Client: The target is a four helix bundle protein from unclassified candidate division Zixibacteria.

Target sequence: MNNEEKFGFEKLRVYQDSLSFSKQAYKLTKSFPKDELFSITSQLRRAALSICLNIAEGSSLTKTEFKNFLRRSRGSVYECVPILSLAFDNRYISENQFAELSNSCLKLAKSISALINSIK

Starting minibinder: MSEEEEELIEMVADAIELFSSIEVALRFIKSLMKEYGFDVDEFDFDPDGNDKAELARKAIEFIRRQR

Co-folded model of the target and the binder:
Amino acid sequence: MNNEEKFGFEKLRVYQDSLSFSKQAYKLTKSFPKDELFSITSQLRRAALSICLNIAEGSSLTKTEFKNFLRRSRGSVYECVPILSLAFDNRYISENQFAELSNSCLKLAKSISALINSIK
Amino acid sequence: MSEEEEELIEMVADAIELFSSIEVALRFIKSLMKEYGFDVDEFDFDPDGNDKAELARKAIEFIRRQR
């Protein structure tokens, strides 16, 4: 049963949404100039992927530890915002793309906060 | 190889760099492959006695074989 619990964190809506956000970030950064591969591209991909990784890692731990990992995850959400802003300022992404991804960050942060608050 | 498969391989390689536990890495990588439509029950990896680099290598090999 322990290995069959592989779907525990997969059932969390916040995990599903954070994974979807990560996929969008990887797809978005494919169009960035190759000069950014080890700069803006890697920074956004790392920050985005860290959101779902922290949720997944924390989900198997104690309630106290899970809340700490959720706080780390939320920190990664907040890290994405200035990176997206820089990408927009450099014209790598459109105003609509920036608005959509920034709104996704806001929703993720709210969802993570709600989950933290729900854990006694 | 499709763009989605390339994307998945890039994410697997990047994710390995970020995990501290091979068991959590295995669960996450299976979850990721499942999201991309792979039958993860066909992916057999024993974390005992192996490292994260081997996990990444075998996962990428599995992805490429499922073309």

Consultant: Every structure and outcome here is computed, so the comparisons reflect predictions and not measured affinities.

Client: What happens with alanine in place of the binder's Leu18?

Consultant: Predicted binding is reduced. From the binder's first helix, leucine rests against the target's Arg46, Leu49 and Leu53, while alanine only grazes Leu53. It is probably too short to cover that patch, and the starting design remains the current lead.

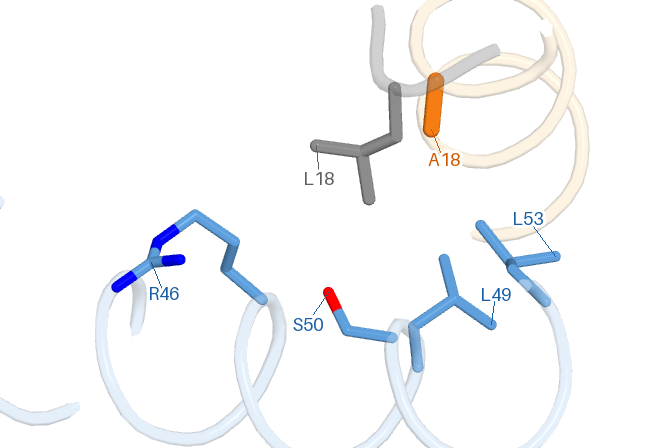
Alanine in place of Leu18, with the old side chain gray, the new one orange, and the target's Arg46, Leu49, Ser50 and Leu53 blue. Each close-up shows one of several predicted models, with close polar atoms joined by dashes; the description keeps to bonds found in a majority of the models.

Client: And phenylalanine in place of Tyr36, in the second helix?

Consultant: This candidate scores above the start and becomes the current lead. Both rings lie against the target's Lys23, so that contact alone doesn't explain the gain. Elsewhere, the binder's Glu7 and Val24 gain contacts with the target's Lys27 and Ala56, while Leu18 and Ser31 lose some of theirs.

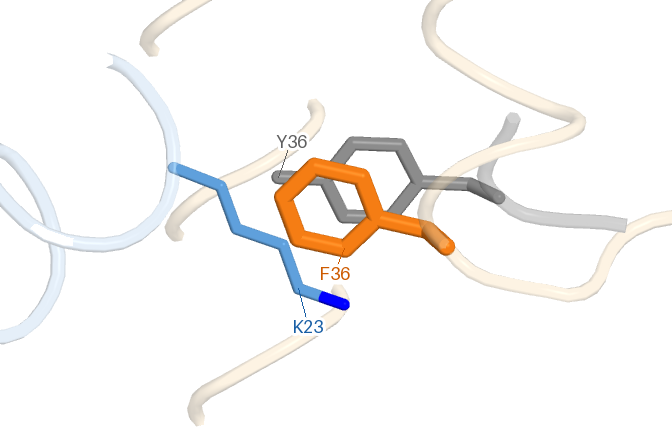
Phenylalanine in place of Tyr36, beside the target's Lys23.

Client: What about methionine in place of Arg27?

Consultant: It is a poorer predicted binder, so we keep arginine. On the second helix, arginine forms a salt bridge with the target's Glu10, hydrogen bonds to its Phe7 backbone and touches Phe9. Methionine lies against both phenylalanines but can make neither polar interaction, which likely accounts for the drop.

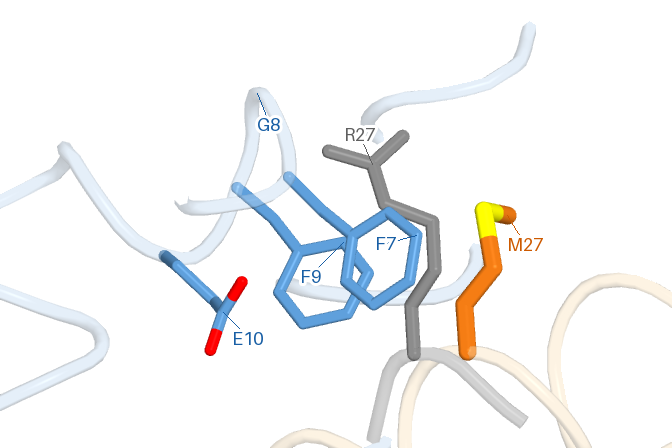
Methionine in place of Arg27, with the target's Phe7, Gly8, Phe9 and Glu10.

Client: Does alanine in place of Ser20 make a difference?

Consultant: Predicted binding is essentially unchanged, and serine stays. This loop residue hydrogen bonds to the target's Glu57 through both side chain and backbone, whereas alanine hardly reaches it. Those bonds seem to add little, perhaps because water can satisfy the same groups.

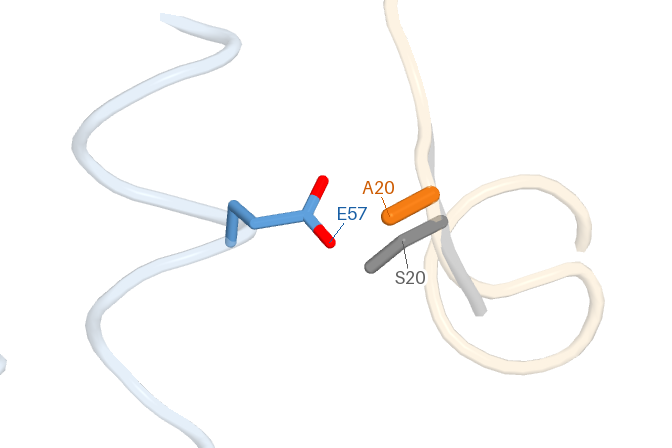
Alanine in place of Ser20, near the target's Glu57.

Client: How does glycine in place of Glu35 fare?

Consultant: It scores far below the current lead and is dropped. A backbone hydrogen bond to the target's Lys23 survives, but the side-chain packing against its Leu19 and Lys23 disappears, along with several contacts elsewhere. Glycine probably uncovers that surface and may also loosen the second helix.

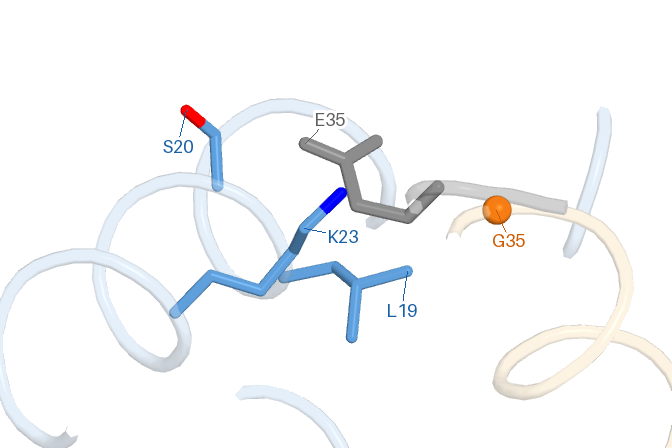
Glycine in place of Glu35, with the target's Leu19, Ser20 and Lys23.

Client: What does arginine in place of Phe36 do?

Consultant: Predicted binding falls, so phenylalanine is retained. Where the ring lay against the target's Lys23, arginine brings one positive charge close to another. That repulsion plausibly outweighs a salt bridge gained between the binder's Glu35 and the same lysine.

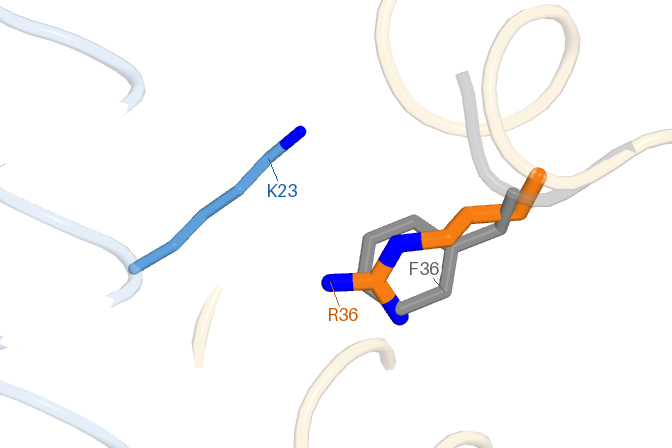
Arginine in place of Phe36 near the target's Lys23, with the old binder laid onto the new pose.

Client: And glycine in place of Ser31?

Consultant: This is a much poorer predicted binder, and the current lead stands. From the second helix, serine nestles against the target's Tyr15 and hydrogen bonds to it. Glycine holds no lasting contact with the target, and its flexibility may add to the cost.

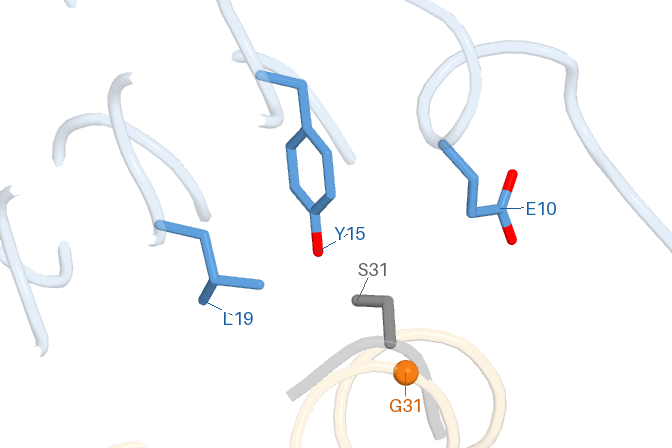
Glycine in place of Ser31, with the target's Glu10, Tyr15 and Leu19.

Client: How about aspartate in place of Ser31?

Consultant: The candidate scores below the current lead and is set aside. Aspartate preserves the hydrogen bond to the target's Tyr15, but now presses against the target's Glu10 instead of that ring. An acid beside another acid is probably unfavorable.

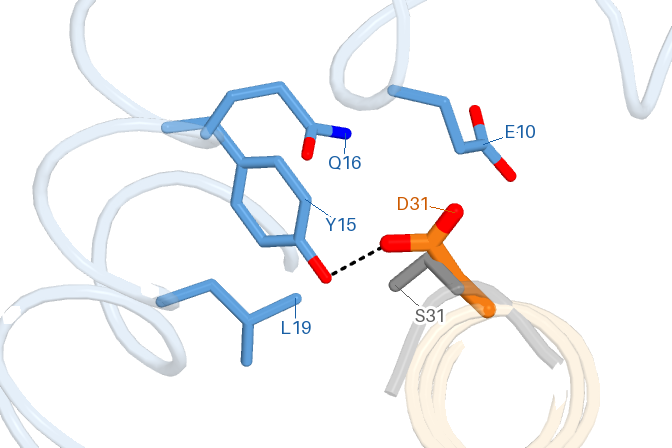
Aspartate in place of Ser31, with the target's Glu10, Tyr15, Gln16 and Leu19.

Client: And lysine in place of Ser31?

Consultant: Predicted binding is sharply reduced, so serine stays. The binder's placement becomes too uncertain to say what replaces serine's contacts with the target's Tyr15. Lysine's charge might seem to suit the target's Glu10, but the side chain may simply be too long for this spot.

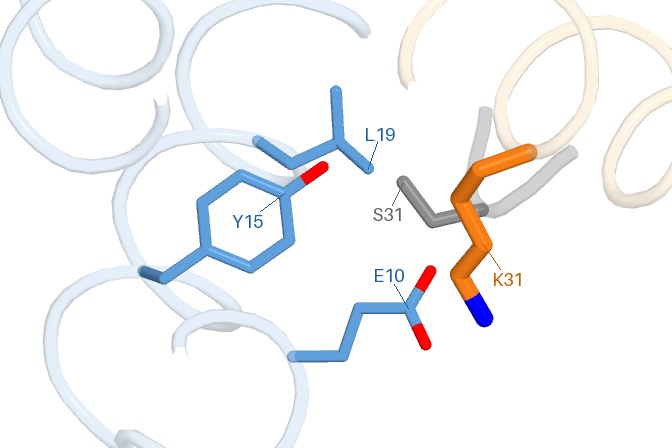
Lysine in place of Ser31, with the target's Glu10, Tyr15 and Leu19.

Client: What happens with leucine in place of Glu35?

Consultant: Predicted binding is improved, making this the current lead, with Phe36 carried along. Leucine lies against the target's Leu19 and Lys23 as glutamate did, though without the backbone hydrogen bond. A nonpolar side chain likely suits that leucine and the lysine's hydrocarbon stem better. The binder's Glu4 also gains a salt bridge to that lysine.

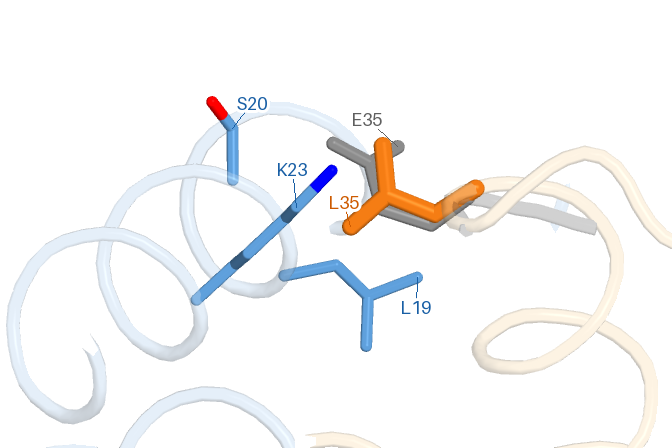
Leucine in place of Glu35, with the target's Leu19, Ser20 and Lys23.

Client: With Leu35 present, how does aspartate in place of Ser31 do?

Consultant: Again it is a poorer predicted binder and isn't kept. This time aspartate retains both the packing and the hydrogen bond with the target's Tyr15, but its charge sits close to the target's Glu10. That strengthens the case for repulsion.

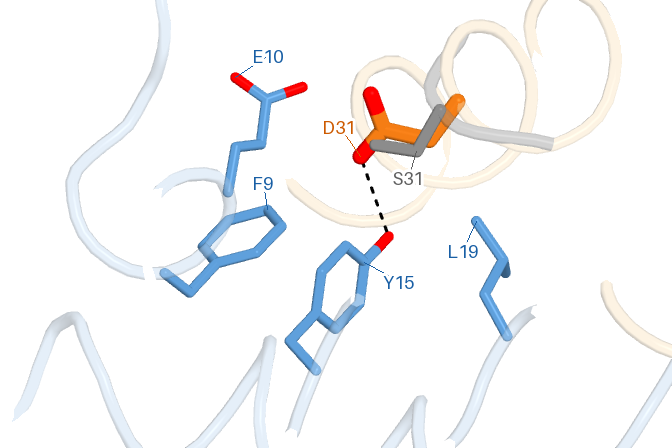
Aspartate in place of Ser31, with the target's Phe9, Glu10, Tyr15 and Leu19.

Client: What about threonine in place of Gly49?

Consultant: It scores about level with the current lead, which stays as it is. Neither residue in this binder loop makes a sustained contact with the target, so the mutation has little to act on.

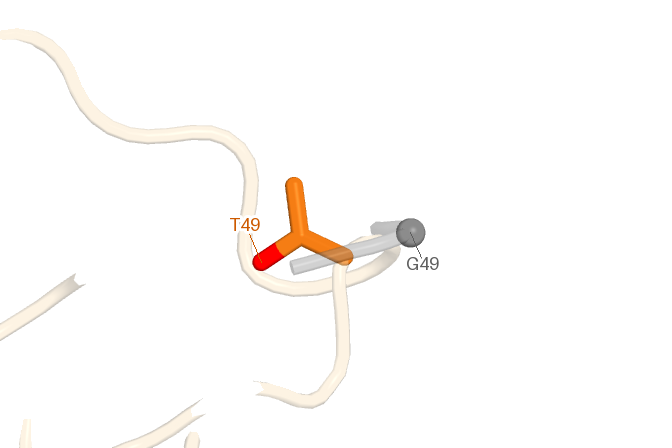
Threonine in place of Gly49, with no target residue close enough to be drawn.

Client: And histidine in place of Phe36?

Consultant: This one scores below the current lead, so Phe36 remains. Histidine also lies against the target's Lys23, and the binder's Glu7 even gains a salt bridge to it, so the contacts offer no clear explanation. With tyrosine and arginine also trailing phenylalanine, the position appears to prefer a nonpolar ring.

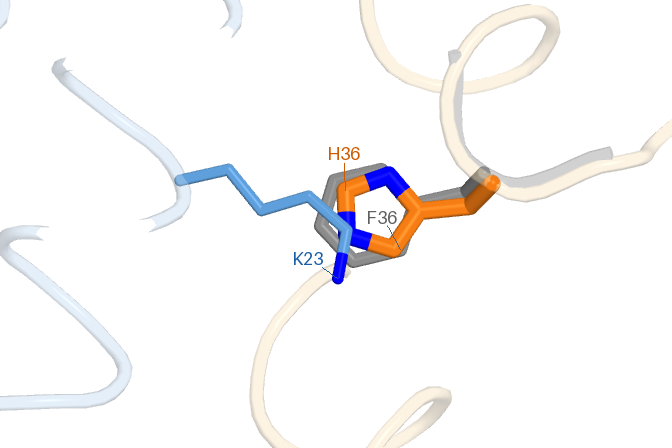
Histidine in place of Phe36, beside the target's Lys23.

Client: How does asparagine in place of Ser21 compare?

Consultant: Predicted binding is about the same, and the mutation is not adopted. Both versions of this loop residue hydrogen bond to the target's Glu57 through the backbone, which probably makes the side chain unimportant.

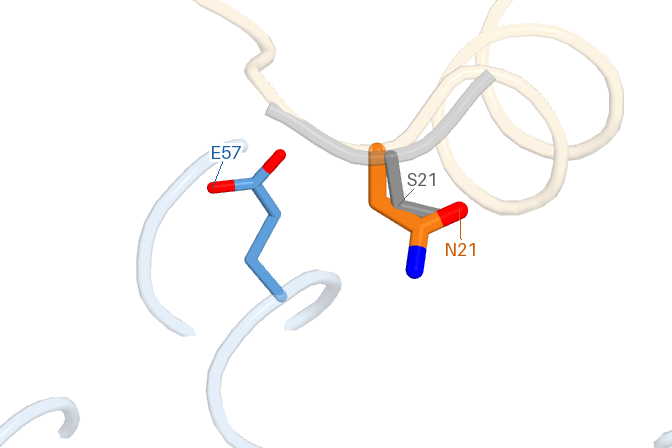
Asparagine in place of Ser21, near the target's Glu57.

Client: What about valine in place of Glu7 together with leucine in place of Phe19?

Consultant: The pair gives a better predicted binder, and both mutations join the current lead. On the first helix, glutamate touched the target's Lys27, while valine reaches its Tyr26, Lys27 and Lys30. In the loop, leucine keeps phenylalanine's contacts with the target's Leu53 and Glu57. The binder's Glu4 also gains a salt bridge to Lys27. Broader nonpolar packing may help, but neither mutation appears alone, so neither can take the credit.

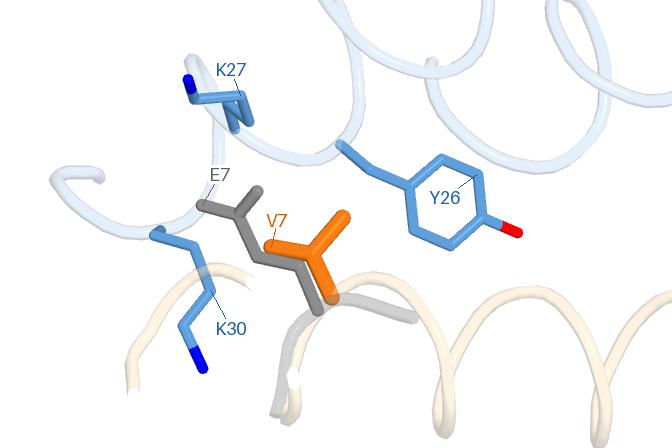
Valine in place of Glu7, with the target's Tyr26, Lys27 and Lys30.

Client: And glutamate in place of Leu18?

Consultant: Predicted binding is largely unchanged, so leucine stays. Here leucine touches only the target's Leu53, and glutamate does the same. Given alanine's result, reach may matter more than nonpolar character, although that comparison comes from a design where Leu18 had more partners.

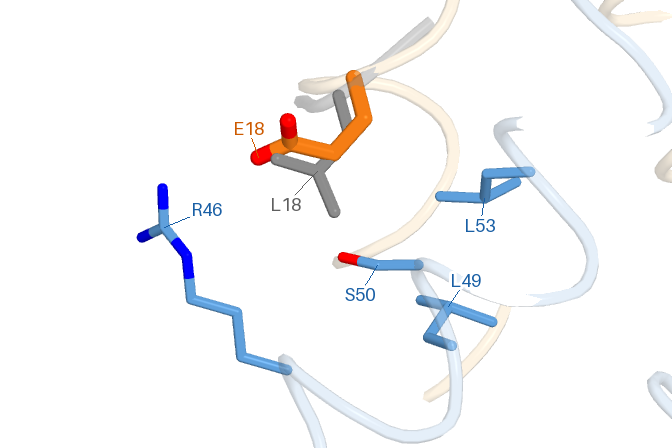
Glutamate in place of Leu18, with the target's Arg46, Leu49, Ser50 and Leu53.

Client: Which design comes out best overall?

Consultant: The one carrying Val7, Leu19, Leu35 and Phe36. It scores far above the start, and its interface is predicted with confidence.

Its sequence: MSEEEEVLIEMVADAIELLSSIEVALRFIKSLMKLFGFDVDEFDFDPDGNDKAELARKAIEFIRRQR

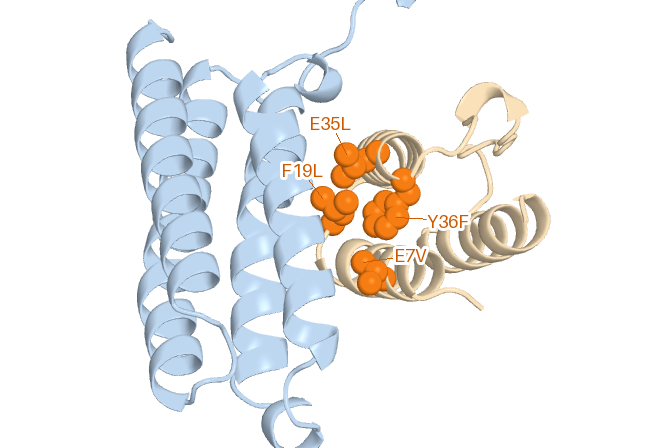
The whole final complex, with the target pale blue, the binder pale orange, and side chains that differ from the start as orange spheres.

Client: So what does this target want from a binder?

Consultant: On the binder's second helix, the predictions favor nonpolar cover for the target's Leu19 and Lys23, supplied by Leu35 and Phe36. They also favor a small, neutral hydrogen-bonding residue at 31, facing the target's Tyr15, and arginine at 27 to pair with its Glu10. Position 18, on the first helix, seems to need enough length to reach the target's Leu53, and Val7 and Leu19 are favored as a pair.

Other modelled contacts are not probed by any mutation. The binder's Phe28 sits among the target's Tyr15, Leu19, Cys52 and Leu53, and its Met11 and Asp14 meet the target's Tyr26. Its Glu4, Glu6 and Glu10 form salt bridges with the target's lysines and Arg45.

The binder's positions 20, 21 and 49 tolerate the mutations tried. The predictions argue against glycine at 31 or 35, aspartate or lysine at 31, alanine at 18, methionine at 27, and a polar or positively charged side chain at 36.